A nanobody against a kinesin light chain

The binder covers a helical surface on the kinesin light chain of Rotaria magnacalcarata, where a patch of hydrophobic side chains is bordered by acidic and basic ones. It is a nanobody of 113 residues, and both chains are numbered sequentially, without an antibody numbering scheme. Every structure and effect described here comes from computational prediction, and none is measured.

Target sequence: MLNKCLETQKRSLPDDHPSLVATYSHITLGLSKLHRYSEAFDIGMKALDIATKQLGDEHEQTCYLRAMLKLIADQMELH

Starting nanobody: QVQLQESGGGLVQPGGSLRLSCAASGTSFEIRSMGWYRQAPGKERELVASITGSGDTIYAESVEGRFTISRDNVKNTLYLQMNSLKPEDTAMYYCRDRDSDSWGQGTQVTVSS

Folding the sequences together gives this model.
């Protein structure tokens, strides 16, 4: 699944993706760059849920989110 | 609004298994984004596993391959199957509903010979 997701990222997938997924993905990345990992993870999980429902679990954006959230989870510190 | 109650903790030997349960109740039975967290004495609370409303899962590296998060939407219950338990898994385990930012009271898991 993960390898297929990464390879899918290299190809053009259907470009029909909702602006909410893009918006939440941007916020997730921004918070992660600010080292606000717990907040990033929470928003990112919301984005992943929407992406799976609206785009499908193999869509390029869904695969990207899943990979990003795994990295954020590995970096998370909860206080 | 959402109320969470964990159960299934206990004392287990290294290499053993436990299954934690988290019963959720409240004003909504919608599919929820939920997770399991743990806190060992003197340490910060950390993510263990998370699941979206649609069923996608994310695991902390330290538990991947050993723990499985799942849920039963009919019973409104979240599960954590813990296999190949190690002493470092000893902690209080908390269930969280991410949508309402609600936490349970926790259930203790102790892995010791």
């Amino acid at each position: 699944m993960l390898n297929k997701c990464l390879e899918t990222q290299k190809r053009s997938l259907p470009d029909d993706h909702p602006s909410l997924v893009a918006t939440y993905s941007h916020i997730t990345l921004g918070l992660s760059k600010l080292h606000r990992y717990s907040e990033a993870f929470d928003i990112g999980m919301k984005a992943l849920d929407i992406a799976t429902k609206q785009l499908g679990d193999e869509h390029e954006q869904t695969c990207y989110l899943r990979a990003m959230l795994k990295l954020i989870a590995d970096q998370m510190e909860l206080h | 609004q959402v109320q969470l109650q964990e159960s299934g903790g206990g004392l287990v030997q290294p290499g053993g298994s436990l299954r934690l349960s988290c019963a959720a109740s409240g004003t909504s039975f919608e599919i929820r984004s939920m997770g399991w967290y743990r806190q060992a004495p003197g340490k910060e609370r950390e993510l263990v596993a998370s699941i979206t409303g649609s069923g996608d899962t994310i695991y902390a590296e330290s538990v991947e391959g050993r723990f499985t998060i799942s849920r039963d939407n009919v019973k409104n219950t979240l599960y954590l199957q813990m296999n190949s338990l190690k002493p470092e898994d000893t902690a209080m385990y908390y269930c969280r509903d991410r949508d309402s930012d609600s936490w349970g009271q926790g259930t203790q898991v102790t892995v010791s010979s």

In the starting model, the nanobody's CDR2 lies across target F41, M45, L48 and D49, while CDR3 reaches target D42. Each mutant is made from the running best and compared with it.

1. S28D, in CDR1, comes out ahead in the prediction. Neither serine nor aspartate makes steady contact with the target here, and elsewhere binder T52 stops resting against target M45. The contacts do not explain the gain. The mutation is carried forward.

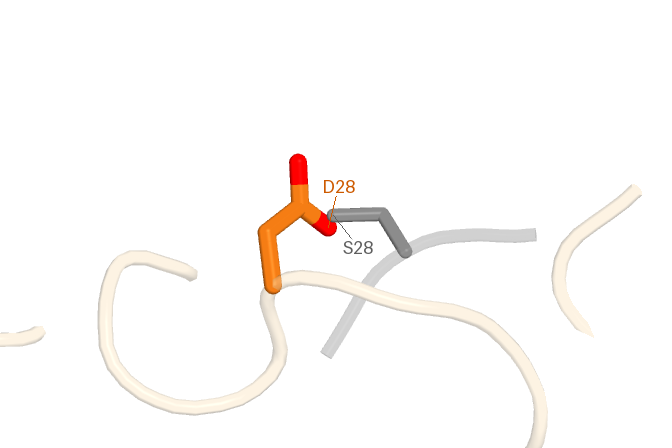
S28D, with no target residue near enough to draw and the old binder laid onto the new pose; close-ups show old side chains in gray, new ones in orange and target residues in blue. In every panel, a dashed line is a polar contact in that particular model; the text goes by what most predictions agree on, which may be fewer bonds.

2. With D56V and I58E in CDR2, predicted affinity falls sharply, and the model cannot place the binder with confidence. D56 had formed a salt bridge with target R66 and a hydrogen bond with target T52, while I58 lay against target F41, R66 and L69. A charge in that largely hydrophobic spot may be costly, but the two effects cannot be separated.

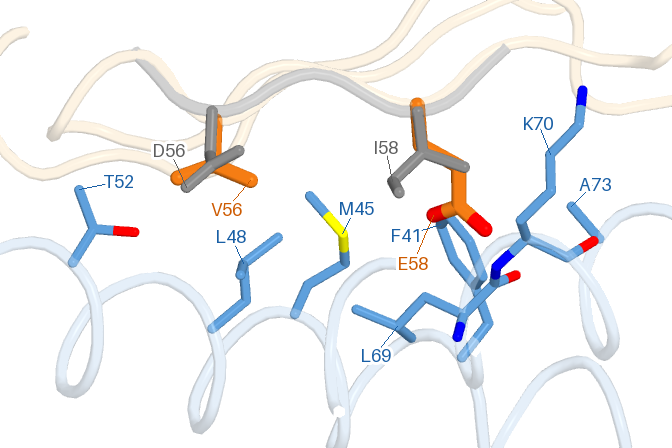
D56V and I58E laid onto the earlier pose, near target F41, M45, L48, T52 and L69.

3. S33F in CDR1, paired with Y59L in CDR2, comes out far behind in the prediction, without a reliable pose. S33 had only grazed target M45, and Y59 had hydrogen-bonded to target K70 through its backbone. The new ring might crowd the interface, or losing the tyrosine might unsettle the backbone around it.

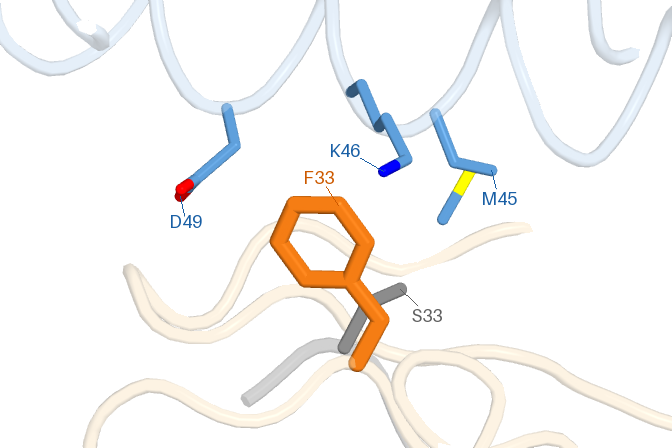
S33F beside target M45, K46 and D49.

4. S50L, in CDR2, is expected to reduce affinity greatly. The serine sits against target F41 and M45, and the mutant has no dependable pose. Leucine suits such neighbors chemically, so the likely problem is a lack of room.

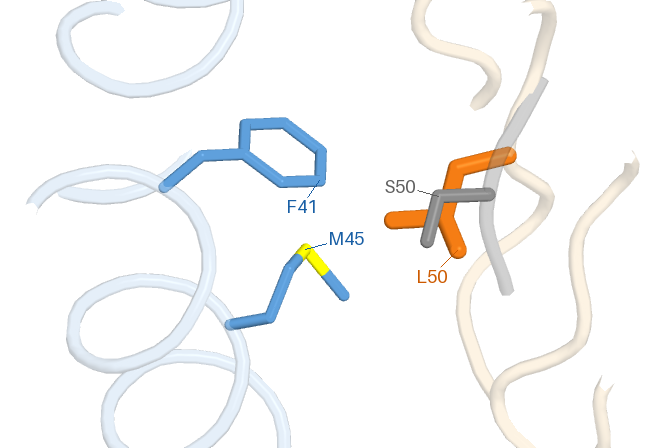
S50L beside target F41 and M45.

5. Predicted affinity rises with G53S in CDR2 and R98L in CDR3. G53 offered only a backbone hydrogen bond to target D49, whereas S53 bonds to both D49 and target K53, as binder S54 gives up its hold on them. L98 keeps the arginine's contact with target M45 but loses those with F41 and D42, including a salt bridge. Either mutation could be responsible, and both join the running best.

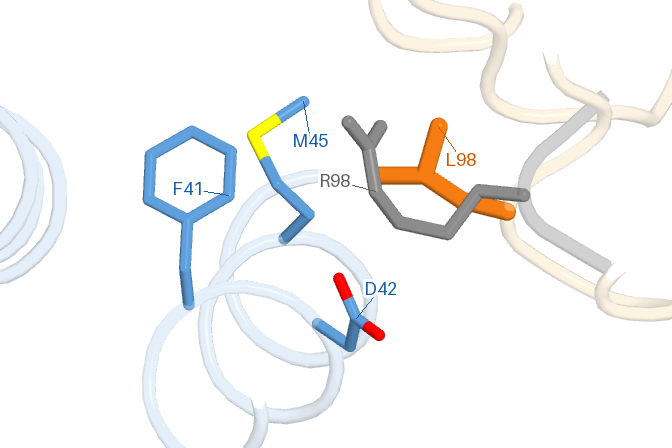
R98L beside target F41, D42 and M45.

6. S50N comes out far behind in the prediction. Asparagine touches target F41 and M45 just as serine does, so the contacts alone do not account for the drop. A larger polar group may fit poorly against these nonpolar side chains.

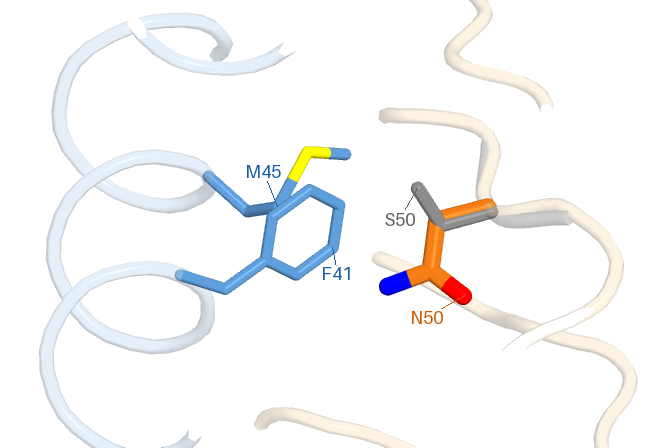
S50N beside target F41 and M45.

7. T52S, in CDR2, is expected to reduce affinity. Threonine touches target L48 and D49, while serine reaches only D49. Binder S54 regains hydrogen bonds to D49, but these apparently do not make up for the lost nonpolar contact.

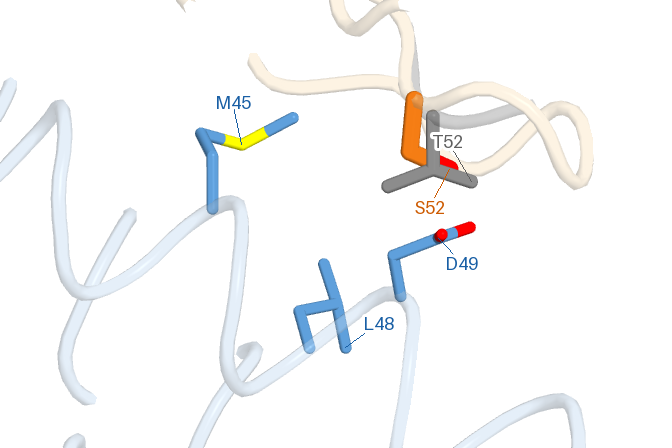
T52S beside target M45, L48 and D49.

8. For R96G in CDR3, predicted affinity falls steeply, and no convincing pose emerges. Glycine removes the arginine's salt bridge to target D42, the only one to that residue since R98L. The charge pair probably anchors CDR3, although glycine may also loosen the loop.

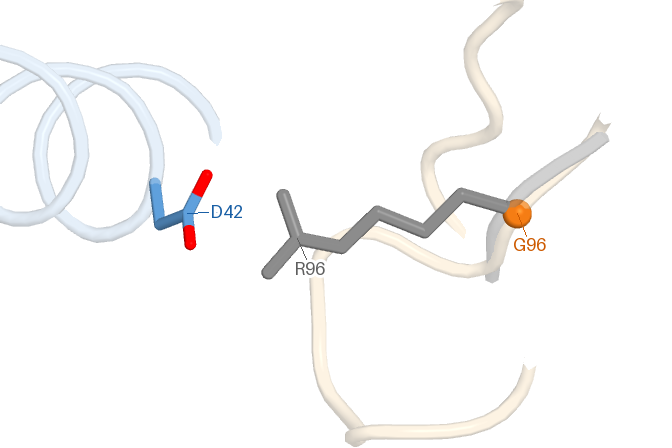
R96G laid onto the earlier pose, near target D42.

9. Y59Q with R96M is expected to reduce affinity greatly, again leaving the pose uncertain. Methionine is long but uncharged, so it cannot replace the salt bridge to target D42. That fits the glycine result, though changing Y59, whose backbone bonded to target K70, may also contribute.

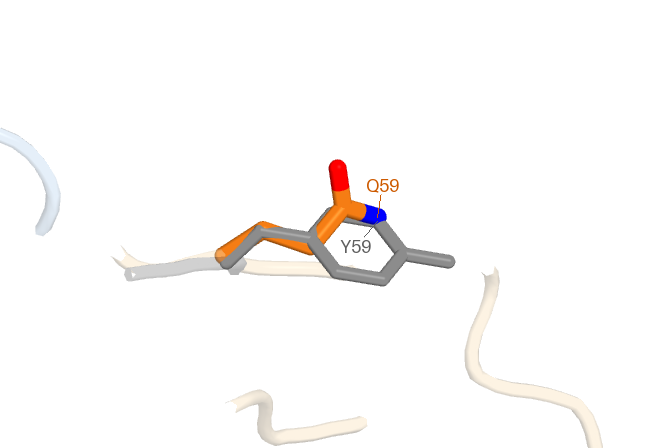
Y59Q, with no target residue near enough to draw.

10. The CDR2 pair T52S and S54N comes out far behind in the prediction and cannot be placed reliably. Binder T52 had rested on target L48 and D49, while S54 only brushed target D49 and T52. Since T52S alone costs less, asparagine seems to add to the loss in this setting.

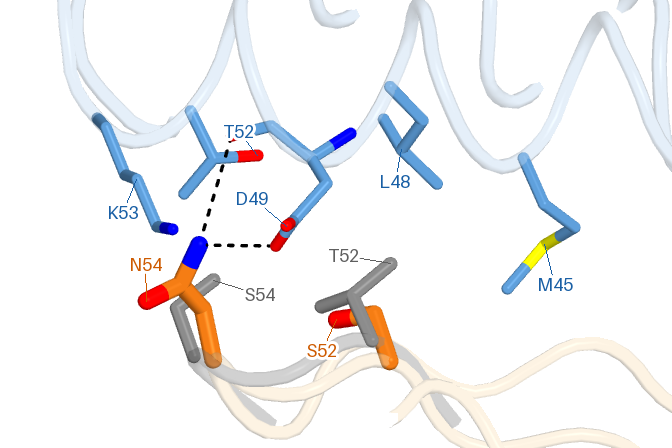
T52S and S54N beside target M45, L48, D49, T52 and K53.

11. With S50D, predicted affinity falls sharply and no trustworthy pose remains. Aspartate would bury a charge where serine meets target F41 and M45. Nonpolar, polar and charged replacements all fare badly here, which suggests that their larger size is the shared problem.

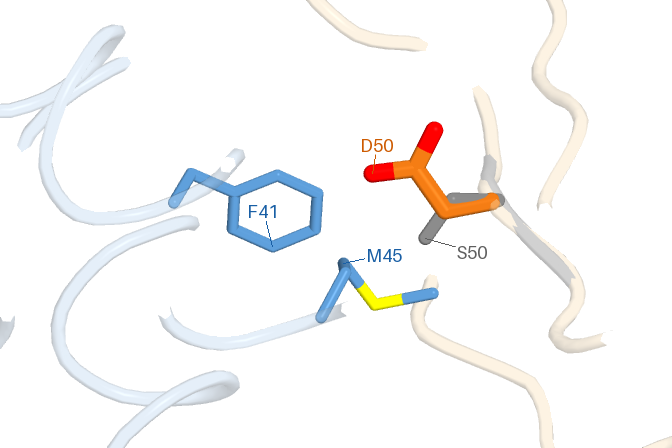
S50D laid onto the earlier pose, near target F41 and M45.

12. S33I with D56A is expected to enhance affinity. Where serine scarcely reached the target, I33 lies against M45, K46 and D49. A56 keeps its contact with target L48 but gives up the bonds to target T52 and R66. Binder I58, A60 and L98 also gain contacts with target M45, E77 and D42, respectively. Fuller packing plausibly outweighs the lost polar bonds, and both mutations are kept.

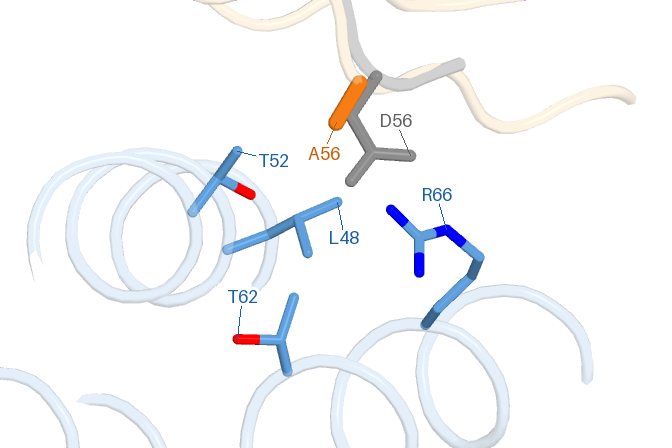
D56A beside target L48, T52, T62 and R66.

13. Predicted affinity falls with T52N. Asparagine still touches target D49 and adds a hydrogen bond to target T52, but it leaves target L48, as do binder A56 and I58. Binder S53 also loses its bond to target K53. As with serine here, uncovering L48 is a likely cost.

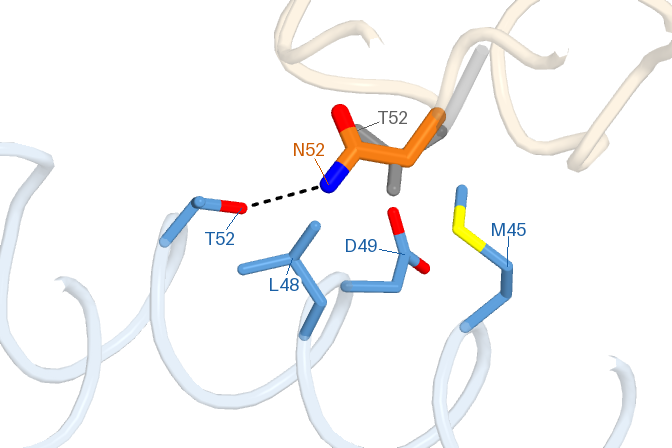
T52N beside target M45, L48, D49 and T52.

14. L98A comes out about level in the prediction. In the running best, leucine touches target F41, D42 and M45, whereas alanine merely skims D42. Binder S54 recovers contacts with target D49 and K53, which may compensate, or the leucine may simply contribute little. The running best retains L98.

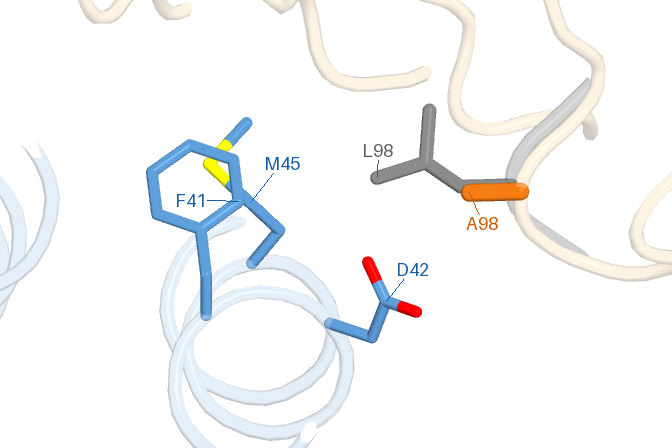
L98A beside target F41, D42 and M45.

15. I33A comes out behind in the prediction. Alanine loses the isoleucine's contacts with target M45, K46 and D49, and binder I58 and L98 each lose a contact too, although S54 bonds to D49 again. This single mutation supports a real contribution from I33 in the model, probably by filling space.

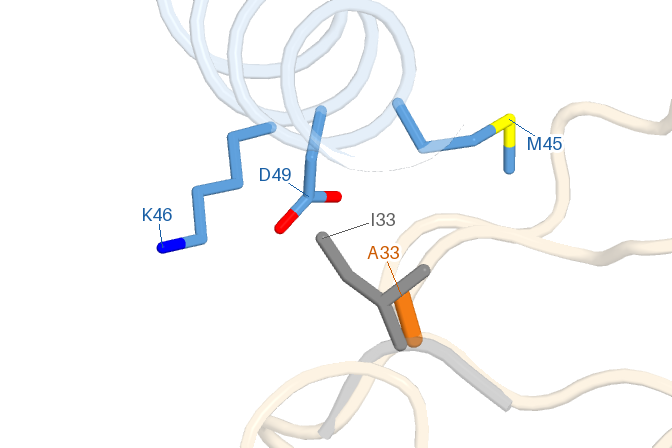
I33A beside target M45, K46 and D49.

16. Together, S53K and S54N are expected to reduce affinity. The lysine replaces the serine's hydrogen bonds to target D49 and K53 with a salt bridge to D49. N54 bonds to target D49 and T52, which S54 hardly reached, while binder I33 loses D49. Placing a lysine near target K53 may offset the new bonds, but neither mutation is tested alone.

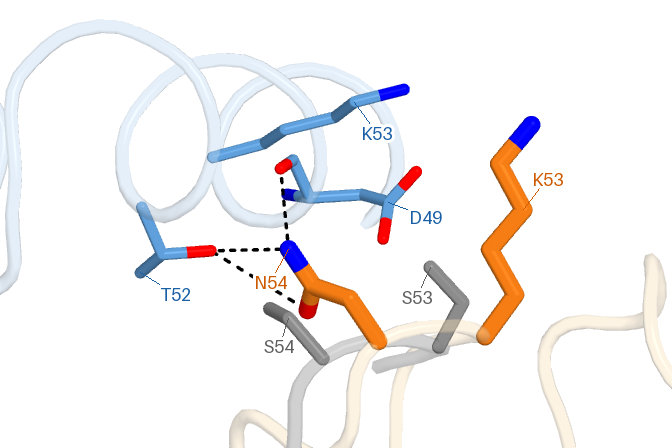
S53K and S54N beside target D49, T52 and K53.

17. Predicted affinity falls steeply with I33Y. Tyrosine keeps the contacts with target M45, K46 and D49 and adds a hydrogen bond to D49. However, binder S50 loses target M45, and framework L47 shifts from target M76 to A73. The ring may push the binder out of its fit, which would also be consistent with the mutant containing S33F.

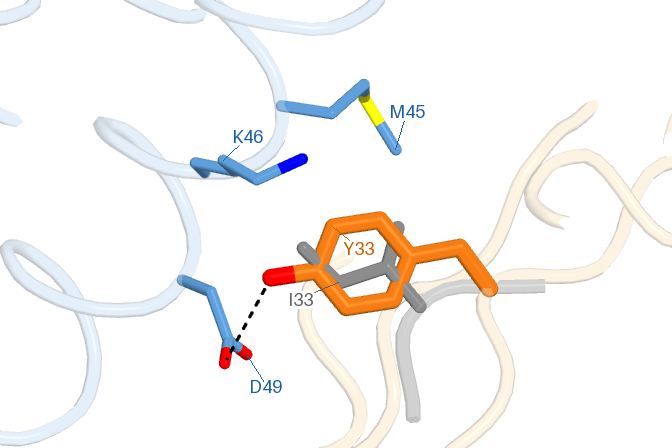
I33Y beside target M45, K46 and D49.

The best design overall is mutant 12, which carries S28D, S33I, G53S, D56A and R98L. It comes out far ahead of the starting nanobody in the prediction, with a confidently modelled interface.

Final nanobody: QVQLQESGGGLVQPGGSLRLSCAASGTDFEIRIMGWYRQAPGKERELVASITSSGATIYAESVEGRFTISRDNVKNTLYLQMNSLKPEDTAMYYCRDLDSDSWGQGTQVTVSS

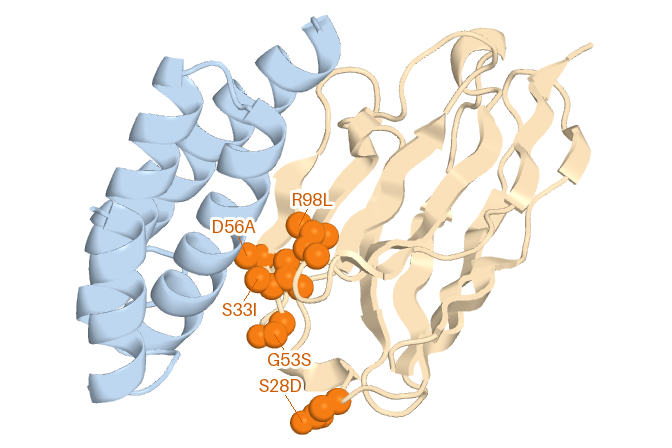
The whole final complex, with the target in pale blue, the binder in pale orange and the side chains that differ from the start as orange spheres.

On this target, the predictions favor close, well-sized packing over F41, M45 and L48. In the binder, that means a small serine at 50, threonine at 52 to reach target L48, and a medium-sized hydrophobic side chain such as isoleucine at 33. Binder I58 spans the same patch and is worth keeping, although it is only changed as part of a pair. At the polar rim, the predictions favor arginine at 96 opposite target D42 and, less certainly, serine at 53 between target D49 and K53. Alanine is accommodated at binder positions 56 and 98, and the predicted benefit of D28 remains unexplained.

The predictions argue against enlarging binder position 50, putting an aromatic ring at 33 or removing the charge at 96. Replacing Y59 or introducing N54 also looks risky, on the evidence of paired mutants alone. Added hydrogen bonds do not appear to repay a loss of packing on the target's hydrophobic patch.